Client: What surface does this minibinder cover on its target, a PilT domain protein from Spirochaetia?

The target is: MKRILIDTNIILDYLMNRDPFFENSKKIIDLCVNNIIECYIAAHTITNLFYILRKYYSYSERKEIILELYKIFTIIPIDDKKINLVLIDKDCKDIEDGLQIECAKEYDLDYIVTRNTSDFFNSKIKAIEHNIFITLIE

The starting binder is: QARSGYTVKEVKDADGKPLYEAVLDGKTYRSPDSNVKVFASKDGKLALVIYEDAKNKKITRLDLVPIQ

This is the structural model for those sequences.
Amino acid sequence: MKRILIDTNIILDYLMNRDPFFENSKKIIDLCVNNIIECYIAAHTITNLFYILRKYYSYSERKEIILELYKIFTIIPIDDKKINLVLIDKDCKDIEDGLQIECAKEYDLDYIVTRNTSDFFNSKIKAIEHNIFITLIE
Amino acid sequence: QARSGYTVKEVKDADGKPLYEAVLDGKTYRSPDSNVKVFASKDGKLALVIYEDAKNKKITRLDLVPIQ
């Protein structure tokens, strides 16, 4: 069973119905729901979801939706060690992507699944596009 | 005005077996074996539909579907 980190954008593309990425994002999430793969997210993904979903749902609805999504994913905490590693890394161009990389590294995950692997080019944990990952599992 | 809110109801099918139902804005979402929760987006275009096992509360299905 593959153990993967789900990039925040995969979940957003699904919840916001964002073409052309919606269908592949749905397939990744369905693999998580059906326990075909073990799915992980970094803890800051939760706060990003809560902020972005304010456009679509009330405060109480967002709490309820995120509590349900919490059942699908294993949350990887973000501590001061991961934050320091990201801040001192001269190759890190995006702190949120850097934190996802450090989370995937700490748990020794198999892949980071994303729509854009270039955001993760320095990752010890291999980044893979969702469309390619789906082909490996099918 | 598509606003979130749902009712969860156990009903029976034609054979008398349990059936789970959620109703939001006049639309009905059903499952033979899972509780149904429905959240309509503020713009009224999409519904997030979450199905979960009634006993263990695990998610069994997740859908995003058009309302209109």

Consultant: Its strands lie across a mostly helical surface, where the target's Y14, L15, Y56, Y57, I65 and I72 sit among charged residues such as E61, E64, E68 and K71. All structures and outcomes here are computed, not measured, so real binding may differ.

Client: The first candidate has L48H, I50V and R61L. In the parent, L48 rests on target L15 and I65, I50 meets target E68, and R61 grazes target V33. What happens?

Consultant: Predicted affinity decreases sharply, and no reliable bound arrangement emerges. Polar histidine may suit the hydrophobic patch poorly, though the three mutations cannot be separated.

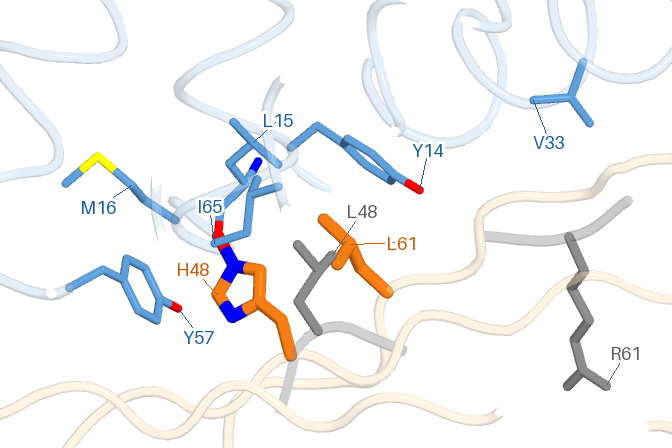
Binder L48H and R61L near target L15, V33 and I65, with old side chains gray, new ones orange and target residues blue. Dashes in these pictures mark polar contacts in a single prediction; some don't hold up in repeat predictions, and the text doesn't count them.

Client: What about I59M with L62K? I59 sits against target V33, E68, K71 and I72, while L62 touches target Y14 and hydrogen-bonds to it through the backbone.

Consultant: This candidate is predicted to bind much more weakly, with its placement uncertain. A charge in place of leucine's nonpolar contact is one plausible cause.

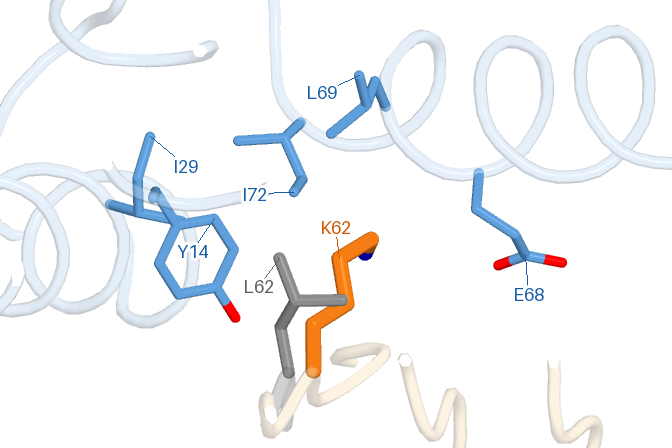
Binder L62K near target Y14, I29 and I72.

Client: And K57Y, L62Y and D63V? K57's backbone hydrogen-bonds to target K71, L62 lies on target Y14, and D63 forms a salt bridge with target K26.

Consultant: Predicted affinity decreases. There is no dependable complex to inspect, but tyrosine may crowd position 62, and valine cannot keep the salt bridge.

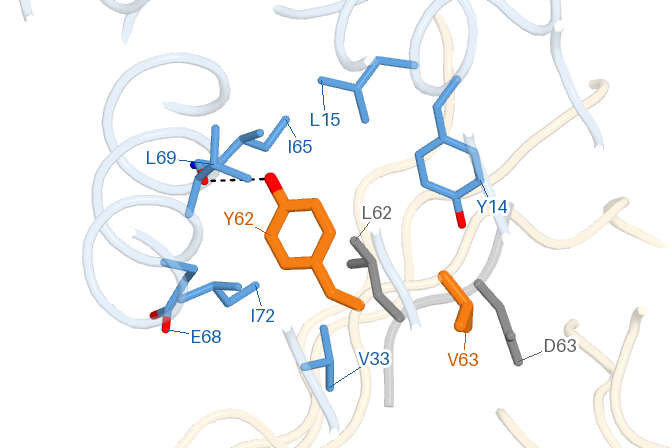
Binder L62Y and D63V near target Y14, V33 and I72.

Client: How do I50L and L64A fare? I50 contacts target E68, and L64 covers target Y14, N17 and F22, with a backbone hydrogen bond to Y14.

Consultant: The pair is predicted to bind more weakly, with no settled position on the target. Alanine probably leaves bare some of the surface that leucine covers.

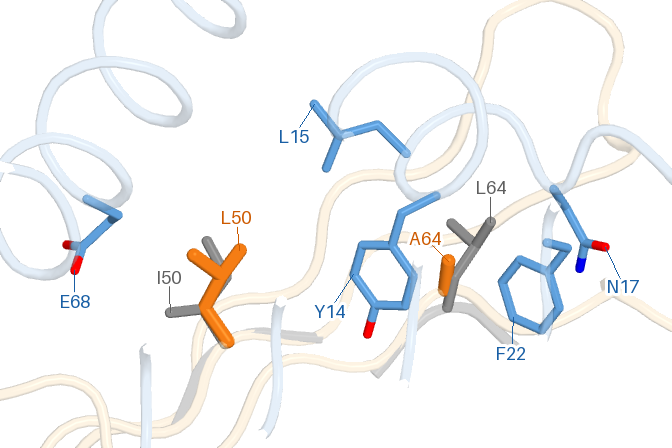
Binder L64A and I50L near target Y14, N17, F22 and E68.

Client: Take K37Y and I59W. K37 lies against target E68 in a salt bridge, and I59 fits among target V33, E68, K71 and I72.

Consultant: There is a large decrease in predicted affinity, and the contacts are unresolved. Losing the positive charge could matter, as could tryptophan's bulk.

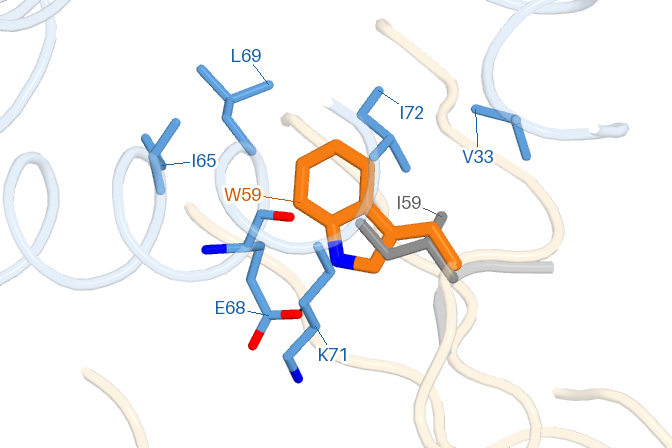
Binder I59W near target V33, E68, K71 and I72.

Client: What of A40V and E52D? A40 brushes target Y56 and Y57, while E52 pairs with target K71 but sits near the like charge of target E68.

Consultant: Predicted affinity increases, and this becomes the parent. Both positions keep the same contacts, so these do not explain the gain. Elsewhere, binder R3 picks up target N17, D19 and F22, while binder S4, S41 and K57 lose contacts, suggesting a shift in fit.

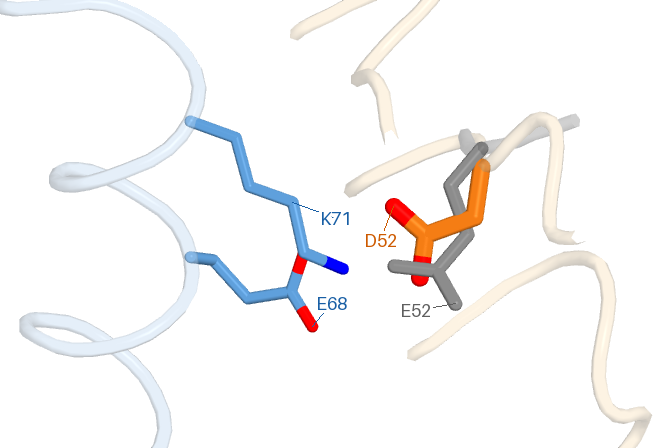
Binder E52D near target E68 and K71.

Client: Suppose that parent takes L48R and D52E. L48 rests on target L15 and I65, and D52 bridges to target K71.

Consultant: It is predicted to bind far more weakly, without a trustworthy docked structure. The likelier culprit is arginine, because burying a charge against hydrophobic residues is costly.

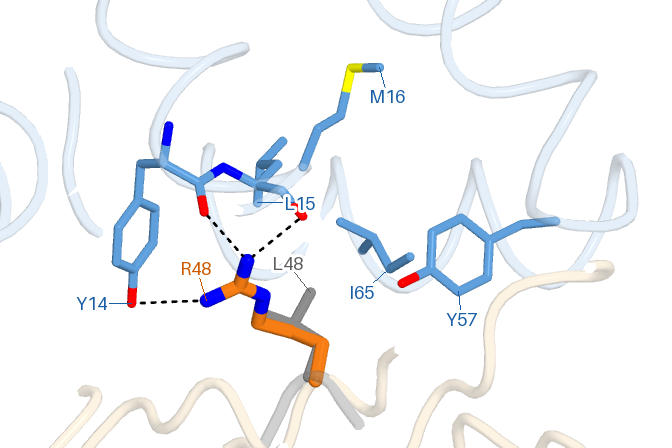
Binder L48R near target L15, Y57 and I65.

Client: And L46F, V49I and D63E? L46 touches target N17, V49 has no steady partner on the target, and D63 pairs with target K26.

Consultant: This candidate is predicted to bind more tightly, and all three mutations carry forward. F46 now lies against target Y56, while E63 gives up the salt bridge and only grazes target Y14. Binder S41 regains target Y56 and D52 settles against target E68, but R3 loses its recent contacts. The aromatic pairing may drive the gain, though it is not isolated.

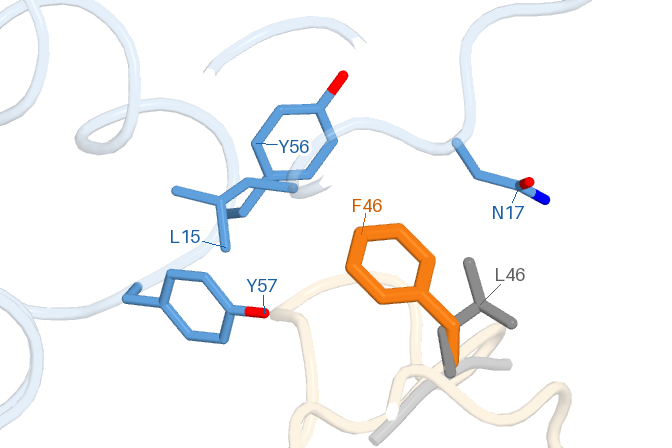
Binder L46F near target N17, Y56 and Y57.

Client: How about S41R, L48I and D52E? S41 meets target Y56, L48 covers target L15 and I65, and D52 contacts target E68 and K71.

Consultant: Predicted affinity is essentially unchanged, so the parent stays. R41 and I48 keep their partners and add target Y57, while E52 keeps the salt bridge but no longer rests on target E68. Isoleucine seems an acceptable substitute at 48, and extra contacts need not bring a gain.

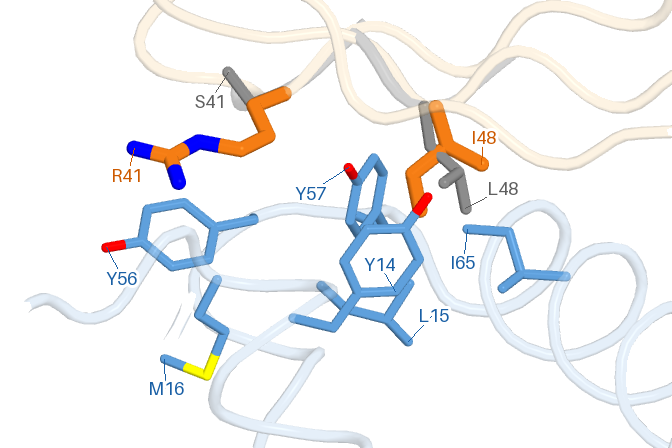
Binder L48I and S41R near target L15, Y56, Y57 and I65.

Client: Consider F39Y, L48V and D52N. F39 nestles among target Y57, E61, E64 and I65, L48 sits on target L15 and I65, and D52 bridges to target K71.

Consultant: Predicted affinity decreases steeply. Y39 adds a hydrogen bond to target E64, and N52 trades the salt bridge for hydrogen bonds to target E68 and K71. V48 loses target I65 and hardly reaches L15. The new bonds apparently cannot offset the lost packing and charge pairing.

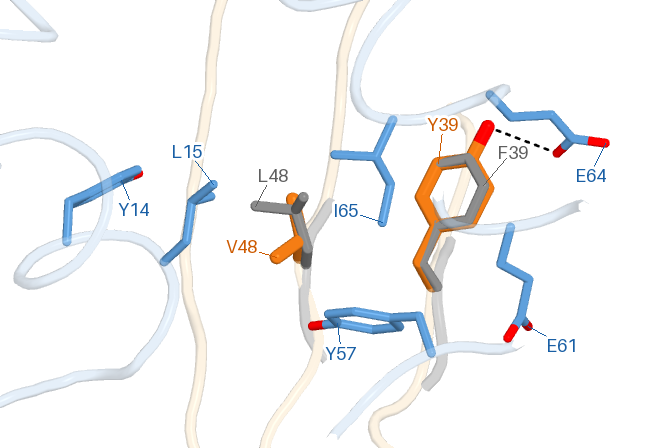
Binder F39Y and L48V near target L15, Y57, E64 and I65.

Client: What do N35E, D52E and R61Q do? N35 makes no lasting target contact, D52 meets target E68 and K71, and R61 skims target V33.

Consultant: The candidate is predicted to bind more weakly. Contacts at 35 and 61 are unchanged and E52 keeps the salt bridge, but neither it nor binder K37 stays snug against target E68. A more negative binder may be less suited to this acidic helix.

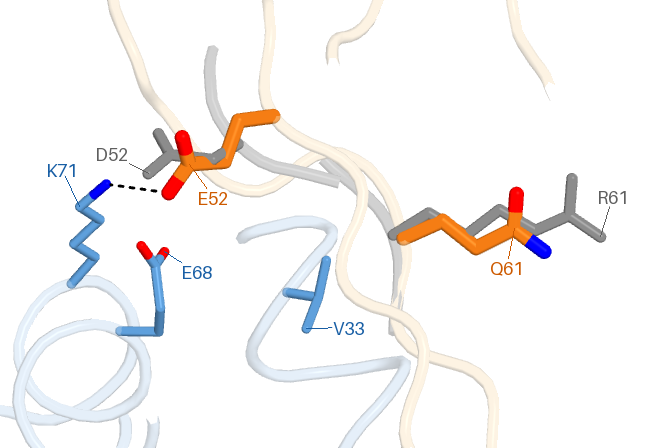
Binder D52E and R61Q near target V33, E68 and K71.

Client: And R3K, F39E and T60E? In this parent R3 forms a salt bridge with target E61, F39 lies among target Y57, E61, E64 and I65, and T60 brushes target V33 and N34.

Consultant: Predicted affinity decreases greatly, and the binder cannot be placed reliably. Swapping a ring for a negative charge beside two target glutamates probably costs packing and adds repulsion.

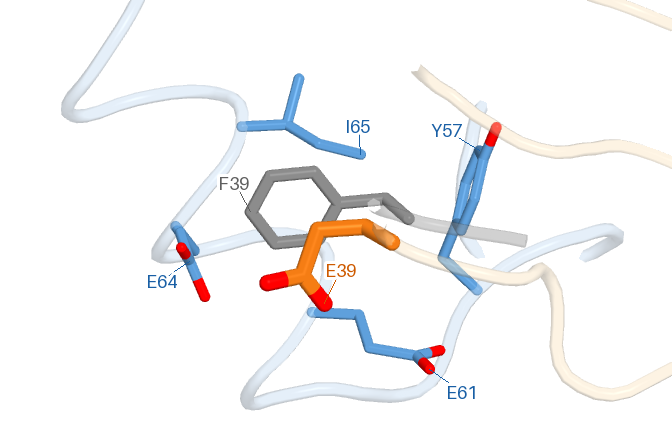
Binder F39E near target Y57, E61, E64 and I65.

Client: What about K9R, I59V and R61K? K9 has no stable target contact, I59 leans on target E68, K71 and I72, and R61 grazes target V33.

Consultant: Predicted affinity increases, making this the new parent. V59 keeps the same partners, K61 still grazes target V33, and R9 finds no steady contact. The contacts do not explain the gain, and no single mutation can take the credit.

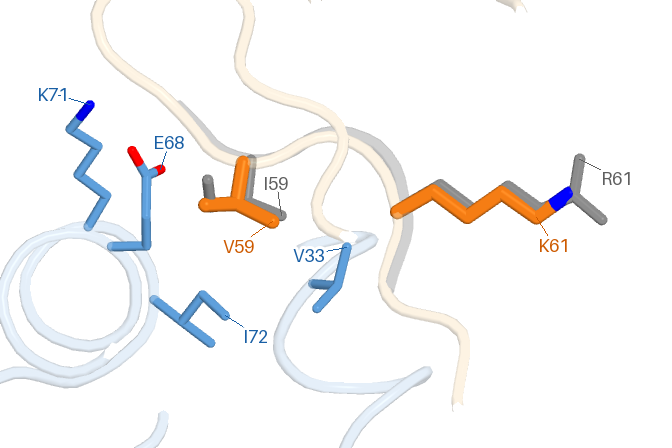
Binder I59V and R61K near target V33, E68, K71 and I72.

Client: Take F39E, S41N and K57R. F39 contacts target Y57, E61, E64 and I65, S41 meets target Y56, and K57 just reaches target K71.

Consultant: This one is predicted to bind much more weakly. E39 still touches target I65 but faces the like charges of E61 and E64, which points to repulsion. N41 moves to target Y57, binder F46 loses target Y56, and R57 remains marginal.

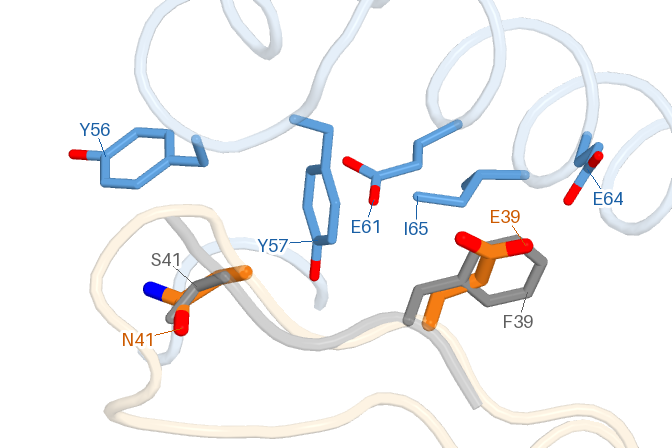
Binder F39E and S41N near target Y56, Y57, E61 and E64.

Client: How do F46L, I50H and V59D fare? F46 lies on target Y56, I50 on target E68, and V59 on target E68, K71 and I72.

Consultant: A large decrease in predicted affinity follows, with no credible complex. Leucine at 46 is tolerated in earlier parents, so suspicion falls on the polar replacements, especially aspartate beside target E68.

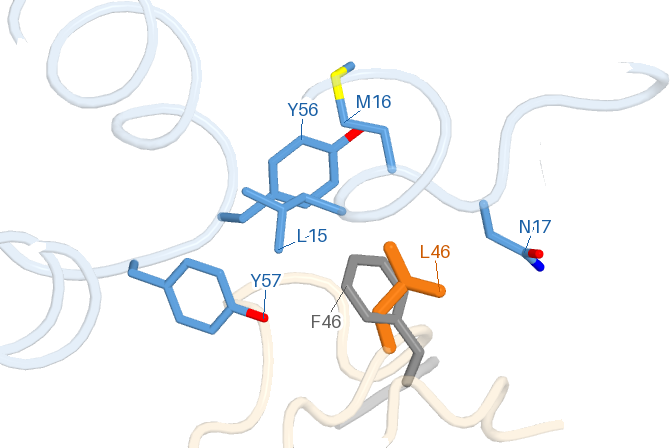
Binder F46L near target N17, Y56 and Y57.

Client: And F39L, V40A and K61Q? F39 sits among target Y57, E61, E64 and I65, V40 brushes target Y56 and Y57, and K61 skims target V33.

Consultant: The candidate is predicted to bind far more weakly. L39 loses target E64 but keeps its other partners, and A40 and Q61 retain their faint contacts. Leucine may fill the site less well than a ring, although the other mutations could contribute.

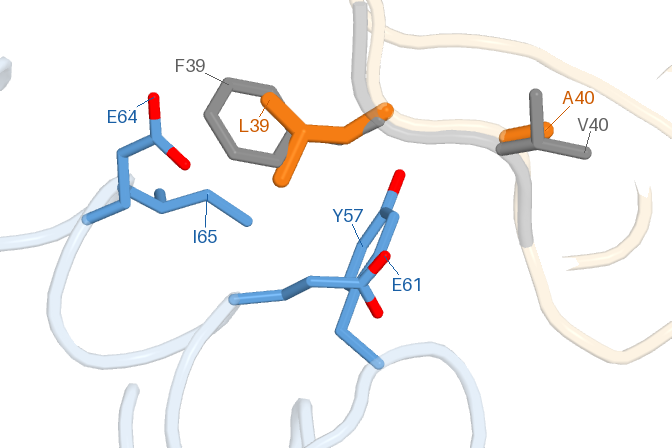
Binder F39L and V40A near target Y57, E61, E64 and I65.

Client: Which design is best overall?

Consultant: The one carrying K9R, A40V, L46F, V49I, E52D, I59V, R61K and D63E, which is predicted to bind much more tightly than the start, with a confidently modelled interface.

Its sequence is: QARSGYTVREVKDADGKPLYEAVLDGKTYRSPDSNVKVFVSKDGKFALIIYDDAKNKKVTKLELVPIQ

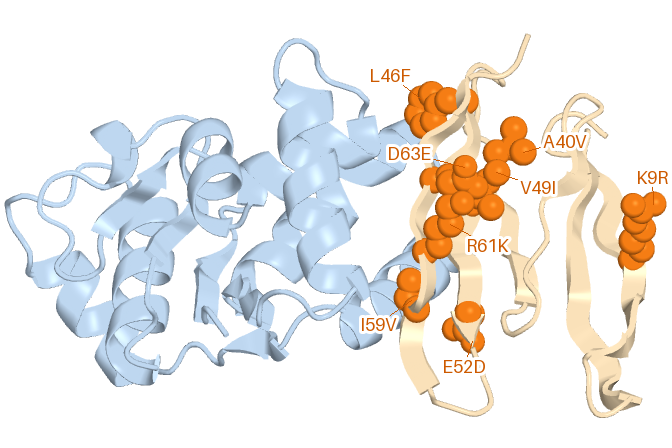
The final complex, with the target pale blue, the binder pale orange and side chains that differ from the start as orange spheres.

Client: So what does this target want from a binder?

Consultant: The predictions favor a hydrophobic center, with phenylalanine at binder position 39 against target Y57 and I65, and leucine or isoleucine at 48 over target L15 and I65. Around it, they favor aliphatic residues at 50, 59, 62 and 64, with binder F46 and K42 on target Y56. Salt bridges join binder K37 to target E68 and binder D52 to target K71.

Because the mutations come in groups, each warning is an inference. The predictions disfavor acid at 39 or 59, polar or undersized residues at 48, tryptophan at 59, lysine or tyrosine at 62, and alanine at 64.